# Mutations in a nanobody against a cupin domain-containing protein

The binder covered an acidic helix with exposed hydrophobic side chains, along with neighboring loops, on a cupin domain-containing protein from Pseudomonadota. All structures and effects on binding were computed, and none was tested experimentally.

Target: MTFETRLFDVGMDALRQSHLRNEQVFDLVPGQNKDIWQSFNAEGGVPFYPAPGSTLFRFFILSPPDEALTADDWEGIADQFFTQSGIEHCRVDTSRHPLMHATPTEDCVMLLSGHAQLILDKGEPVELRPFDVVRQRKTNHSWVNLGPGPAVFISLMHGVR

Starting nanobody: QVKLQESGGGLVQPGESLTLSCAVSVRDSIIVETGWYRQAPGKQREMVASIKLRGKINYLDSVKGRFTVSRDNTKNTVKLQMNSLKPEDTAIYYCNARTFGGGTVKDYWGQGTQVTVSS

Here is the predicted structure of the unmutated complex.
């Protein structure tokens, strides 16, 4: 299943009249972040999260875990994820899931479609259904797709510190 | 997209050695396991040697101690050092990569390279 979103960029001219400035179409692909908008350029920053004071609007899609992969395979995938995303410093405690991470951000994350869990350091995993919203600040977490289809998330991330 | 290209096959005498090499080109995927399979005429393709992303290595029992698989992540190559070759090692040898990308696991195969050990 392929997902698509459109960004309509609206502005104001010199006479203070609103108008459509641009339209962009984005394909949403499982396993890839799709950054729709960011409030200012995050030069020299990590692509995974915005610089302090910047706000990032992002979609991400998770596929159900492939049962053919072993725990060792997932550890290797996680190693690559943290290295390639430039966020090894965000890997604070993966005892409950290899992809657990904490970013220096305050986030609102909504599940738009599918069925998912939020894994935290303590307590039972939090089951998420469409339109559930998670607000978090610098908290260690991981998202898990409970299947059977893709889990589609939208995230508003604000860099802090 | 994954592309695999084998090299290093040939005709040798029993007891001799060969080194197979596989050039691996990967985009938008993670290789979670890579290695070598072989297929002799009239037989099913069988795993010869594999190496997982974190370094775990598996060998077919009949080649253990004689064959060594290795991976060079800088050059994106996978090699199979084959020592003490026997006529029963005669087969087409295929490079394999098992990838994870876009949420799915896929297997990719090279075109194969012939190894013939004279009887």
């Amino acid at each position: 299943m392929t997902f698509e979103t459109r960004l309509f960029d609206v502005g104001m001219d010199a006479l203070r009249q609103s108008h459509l400035r641009n339209e962009q179409v984005f394909d949403l692909v499982p396993g890839q972040n799709k950054d729709i908008w960011q409030s200012f350029n995050a030069e020299g920053g990590v692509p995974f999260y915005p610089a302090p004071g910047s706000t990032l609007f992002r979609f991400f899609i998770l596929s159900p875990p492939d049962e053919a992969l072993t725990a060792d395979d997932w550890e290797g995938i996680a190693d690559q994820f943290f290295t390639q995303s430039g966020i090894e410093h965000c890997r604070v405690d993966t005892s409950r899931h290899p992809l657990m991470h904490a970013t220096p951000t305050e986030d609102c994350v909504m599940l738009l479609s599918g069925h998912a869990q939020l894994i935290l350091d303590k307590g039972e995993p939090v089951e998420l259904r469409p339109f559930d919203v998670v607000r978090q600040r610098k908290t260690n977490h991981s998202w898990v797709n409970l299947g059977p289809g893709p889990a589609v998330f939208i995230s508003l991330m604000h860099g802090v510190r | 997209q994954v592309k695999l290209q084998e090299s290093g096959g040939g005709l040798v005498q029993p007891g001799e050695s060969l080194t197979l090499s596989c050039a691996v080109s990967v985009r938008d995927s993670i290789i979670v396991e890579t290695g070598w399979y072989r297929q002799a005429p009239g037989k099913q393709r069988e795993m010869v040697a594999s190496i997982k992303l974190r370094g775990k290595i598996n060998y077919l029992d009949s080649v253990k101690g004689r064959f060594t698989v290795s991976r060079d992540n800088t050059k994106n190559t996978v090699k199979l050092q084959m020592n003490s070759l026997k006529p029963e090692d005669t087969a087409i040898y295929y490079c394999n990569a098992r990838t994870f990308g876009g949420g799915t696991v896929k297997d990719y195969w090279g075109q194969g390279t012939q190894v013939t050990v004279s009887s």

Residues are numbered sequentially along each chain, without an antibody scheme. Initially, the binder's CDR1 (I30, V32) and CDR2 (K52, L53, R54) lay against the target helix spanning D72 to F81, while CDR3 (F100, V105) extended from that helix to the target loop carrying D66 and L69. Each mutant was made from, and compared with, the running best.

Mutant 1. Against the target, G103Q and T104I made for a far worse predicted binder. Both original CDR3 residues had only grazed the target loop around D66, and the mutant could not be placed reliably. Added bulk may have crowded the loop, but the mutations were not separated.

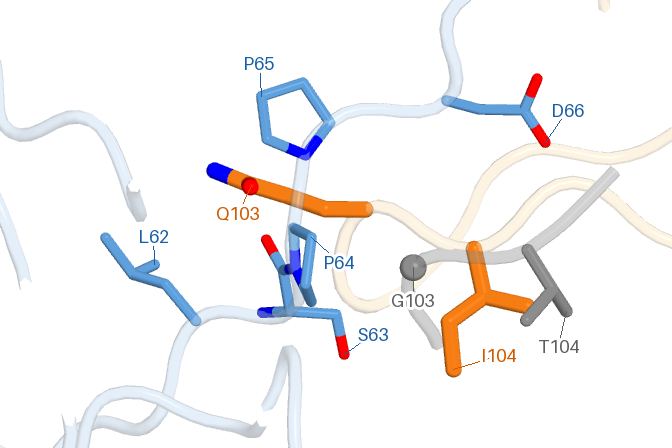
G103Q and T104I beside target L62 to D66, with old side chains gray, new ones orange and target residues blue. Dashes in these pictures mark polar contacts in a single prediction; the text counts only contacts that most of the models share.

Mutant 2. With R54K in place, the modeled target was engaged far worse. R54 had lain against target D72, E75 and G76 and formed salt bridges with D72 and D79. Lysine kept the charge but yielded no dependable complex, suggesting that arginine's reach and broad guanidinium group mattered.

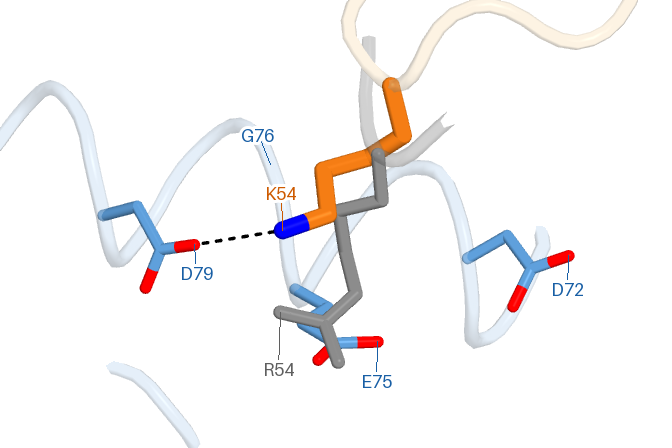
R54K with target D72, E75, G76 and D79.

Mutant 3. Once K52N was made, the predicted interaction was severely undermined. K52 had formed a salt bridge with target D73, which the shorter, neutral asparagine could not reproduce. That loss probably explained why no clear binding arrangement emerged.

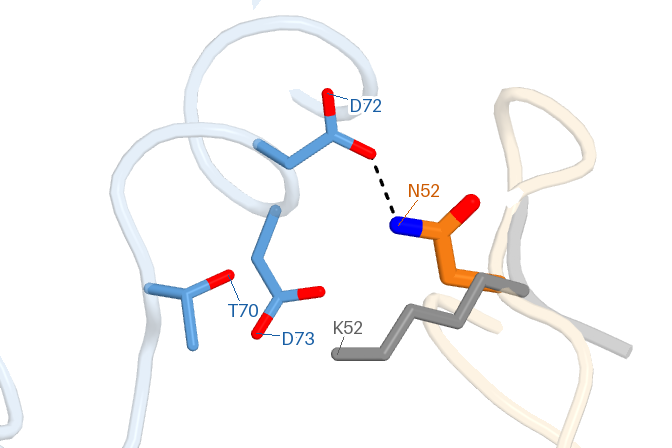
K52N with target T70, D72 and D73.

Mutant 4. For F100I, the computed verdict was a greatly impaired binder. F100 had rested on target L69, W74 and I77, whereas the mutant's position was uncertain. Isoleucine is also hydrophobic, so this patch apparently needed the size or flatness of a ring.

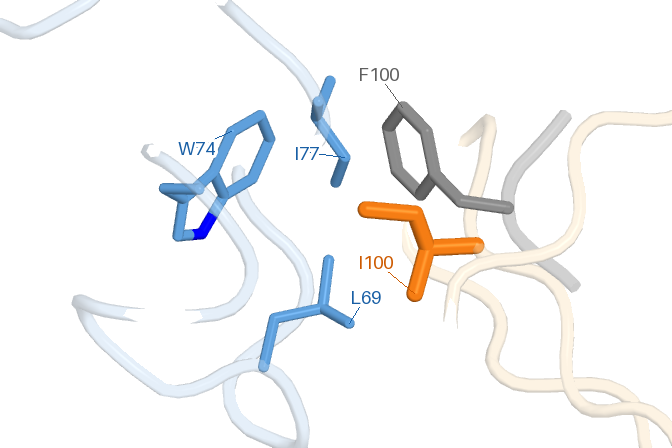
F100I, overlaid on the earlier design's pose, with target L69, W74 and I77.

Mutant 5. L53F with R54H made for a much poorer predicted binder, with no reliable placement. L53 had fitted against target G76 and Q80, where phenylalanine may have been too bulky. Histidine, short and mostly neutral, was unlikely to replace the salt bridges of R54, which could alone account for the result.

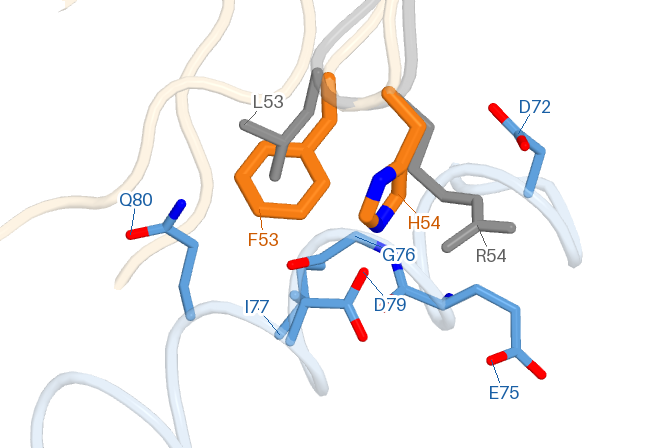
L53F and R54H, overlaid on the earlier design's pose, with target D72, E75, G76, I77, D79 and Q80.

Mutant 6. With F100V and G103Y in place, predicted engagement was far worse, and the complex was poorly defined. Valine removed the ring that had covered target L69, W74 and I77, echoing mutant 4. Any separate effect of tyrosine beside the target loop was unknown.

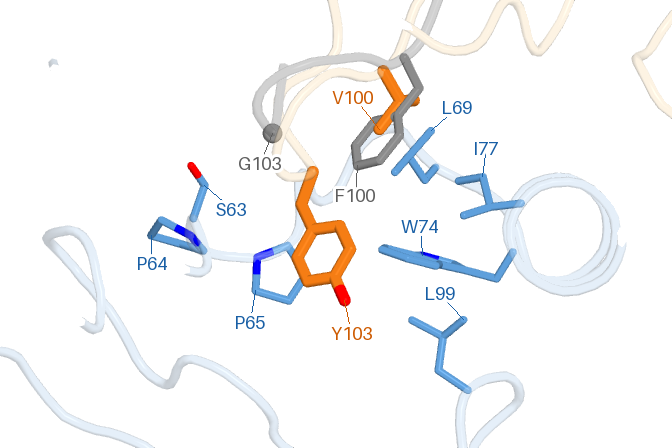
F100V and G103Y with target S63, P64, P65, L69, W74, I77 and L99.

Mutant 7. Once R54D was made, the modeled interaction was badly undermined, leaving no trustworthy arrangement. Aspartate reversed the charge that had paired with target D72 and D79, presumably replacing attraction with repulsion.

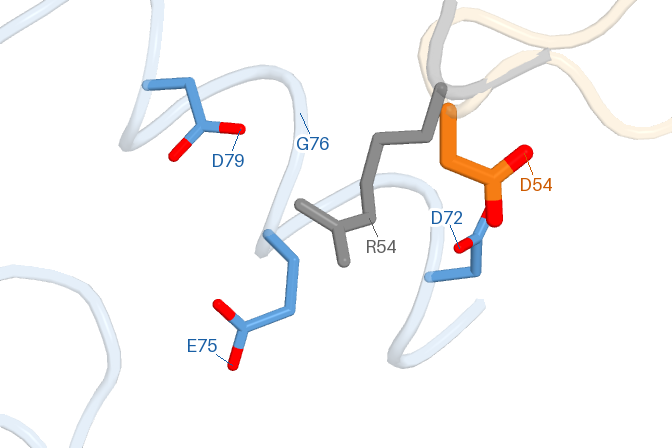
R54D, overlaid on the earlier design's pose, with target D72, E75, G76 and D79.

Mutant 8. For G103N with V105T, the predicted verdict was an improved binder. Where glycine had hardly made contact, N103 hydrogen-bonded to the backbone of target S63, rested on P65 and formed a backbone-to-backbone bond with D66. T105 kept valine's contacts with target D66 and L69, hydrogen-bonding to D66 where valine had used its backbone. Binder G102 also gained a backbone bond with target S63. Small polar side chains seemed to suit this loop, although neither mutation was isolated. The mutant became the running best.

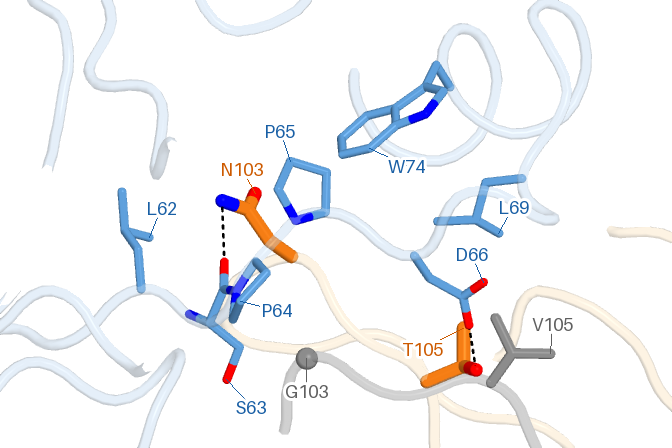
G103N and V105T with target L62 to D66, L69 and W74.

Mutant 9. I30M with N103R made for a far worse predicted binder that could not be positioned with certainty. I30 had touched target Q80, and N103 had bonded to the loop backbone. The long arginine may have disrupted those bonds, but methionine could also have contributed.

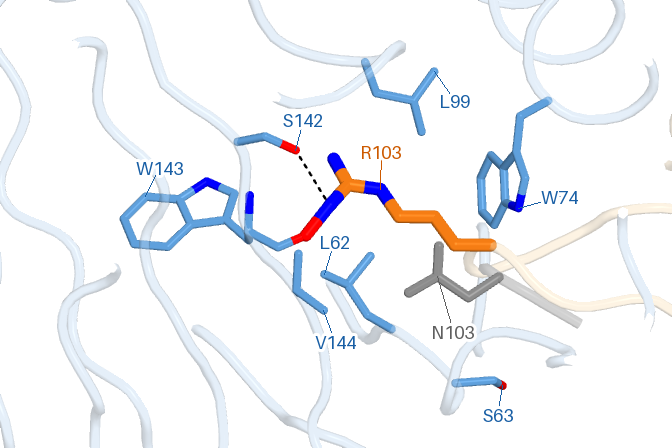
N103R with target L62, S63, W74, L99 and S142 to V144.

Mutant 10. With F100W in place, the modeled target was engaged better. Tryptophan retained target W74 and I77 and exchanged L69 for L99, suggesting that the larger ring filled this hydrophobic patch more fully. Nearby, binder N103 lost its backbone bond with target D66 but settled against S63, to which binder T104 gained a hydrogen bond. F100W was carried forward.

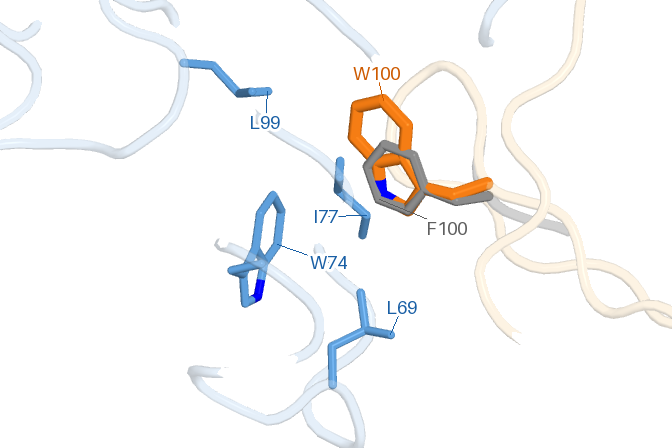
F100W with target L69, W74, I77 and L99.

Mutant 11. Once L53I and N103Q were made, the predicted interaction stayed about as in the running best. I53 added target D73 and I77 to leucine's contacts with G76 and Q80. Q103 traded target S63 and P65 for contact with L62 and hydrogen bonds to the backbones of D66 and W143, while binder T104 lost its bond to S63. Gains and losses may have canceled, and neither mutation was kept.

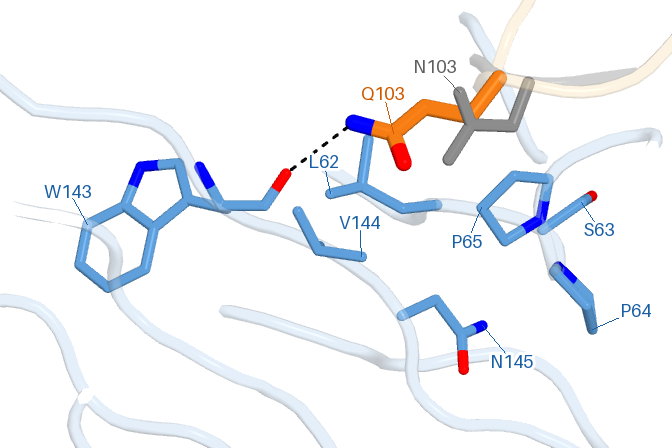
N103Q with target L62 to P65 and W143 to N145.

Mutant 12. For G101R with N103T, the computed verdict was an impaired binder. G101 had only brushed target P30 and G31, whereas arginine lay against G31 and Q32. T103 still bonded to the backbone of target S63 but no longer nestled against S63 and P65, and binder G102 lost its bond to S63. The looser hold on this loop may have outweighed the new contacts.

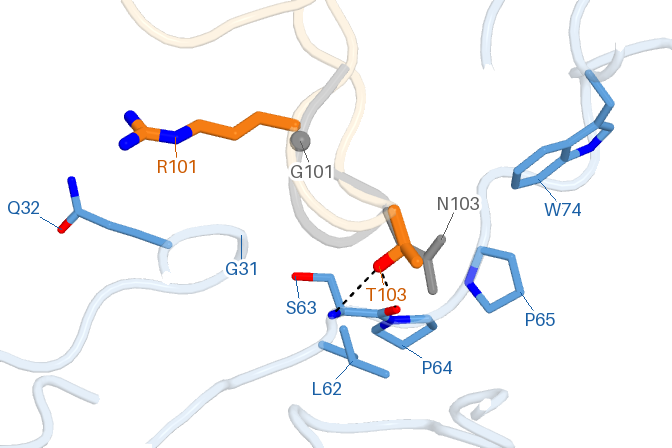
G101R and N103T with target G31, Q32, L62 to P65 and W74.

Mutant 13. W100V with G101N made for a far worse predicted binder. Valine kept only target I77, losing W74 and L99, and N101 found no lasting contact. Binder N103 reached target W74 and regained its D66 bond, but binder I30 and T104 lost their contacts with F81 and S63, respectively. Given mutant 4, removal of the ring was the likelier cause.

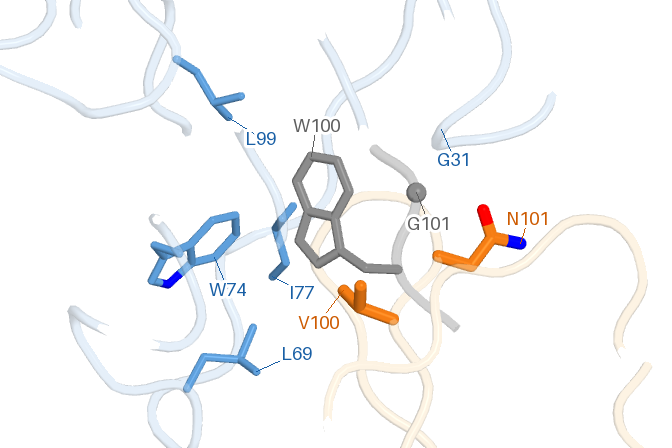
W100V and G101N with target G31, L69, W74, I77 and L99.

Mutant 14. With I30T and R54K in place, predicted engagement was far worse, and no credible complex emerged. In the running best, I30 covered target I77, Q80 and F81, and R54 formed salt bridges with D72, E75 and D79. Threonine offered less hydrophobic surface, but R54K alone had been enough for a similar outcome in mutant 2.

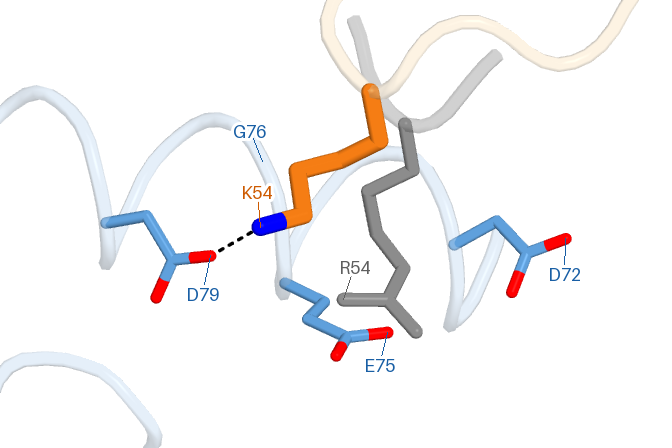
R54K with target D72, E75, G76 and D79.

Mutant 15. Once L53I and G101T were made, the predicted interaction was strengthened. I53 again added target D73 and I77 to G76 and Q80, and T101 rested on target G31, which glycine had merely skimmed. Binder T105 lost contact with target L69. Closer packing at either site could explain the gain, as neither mutation was tested alone. Both were kept.

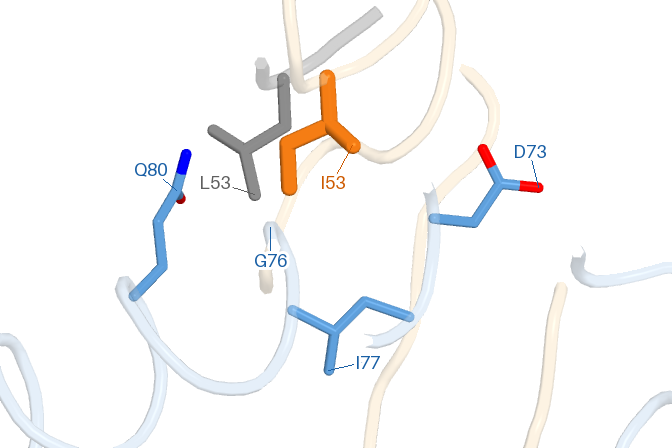
L53I with target D73, G76, I77 and Q80.

Mutant 15 was the best design overall, carrying L53I, F100W, G101T, G103N and V105T. It was predicted to bind far better than the starting nanobody, through a confidently modeled interface.

Final nanobody: QVKLQESGGGLVQPGESLTLSCAVSVRDSIIVETGWYRQAPGKQREMVASIKIRGKINYLDSVKGRFTVSRDNTKNTVKLQMNSLKPEDTAIYYCNARTWTGNTTKDYWGQGTQVTVSS

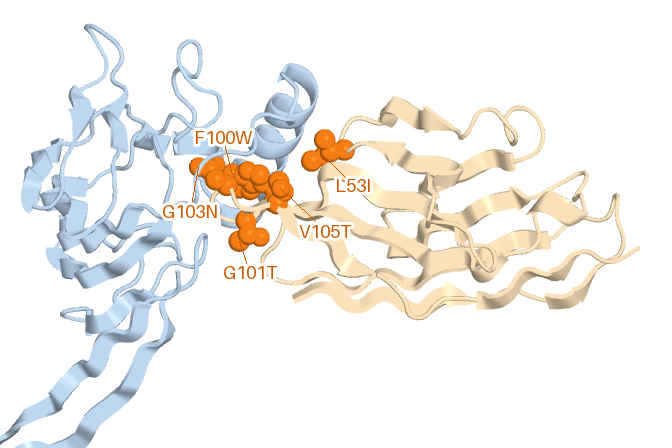
The final complex, with the target pale blue, the binder pale orange and side chains differing from the start as orange spheres.

The predictions favored a binder that met the target's acidic helix with positive charge: arginine at 54 for D72 and D79, and lysine at 52 for D73. They favored a large aromatic residue at 100, preferably tryptophan, against target W74, I77 and L99, with binder I30, V32 and I53 packing along the helix. At the target's S63 to D66 loop, they favored G102 followed by small hydrogen-bonding residues (N103, T104, T105), with T101 against target G31, although these were never assessed singly. They argued against replacing K52 or R54, even with lysine at 54, and against aliphatic residues at 100. Tyrosine or arginine at 103 also appeared unfavorable, but only on evidence from double mutants.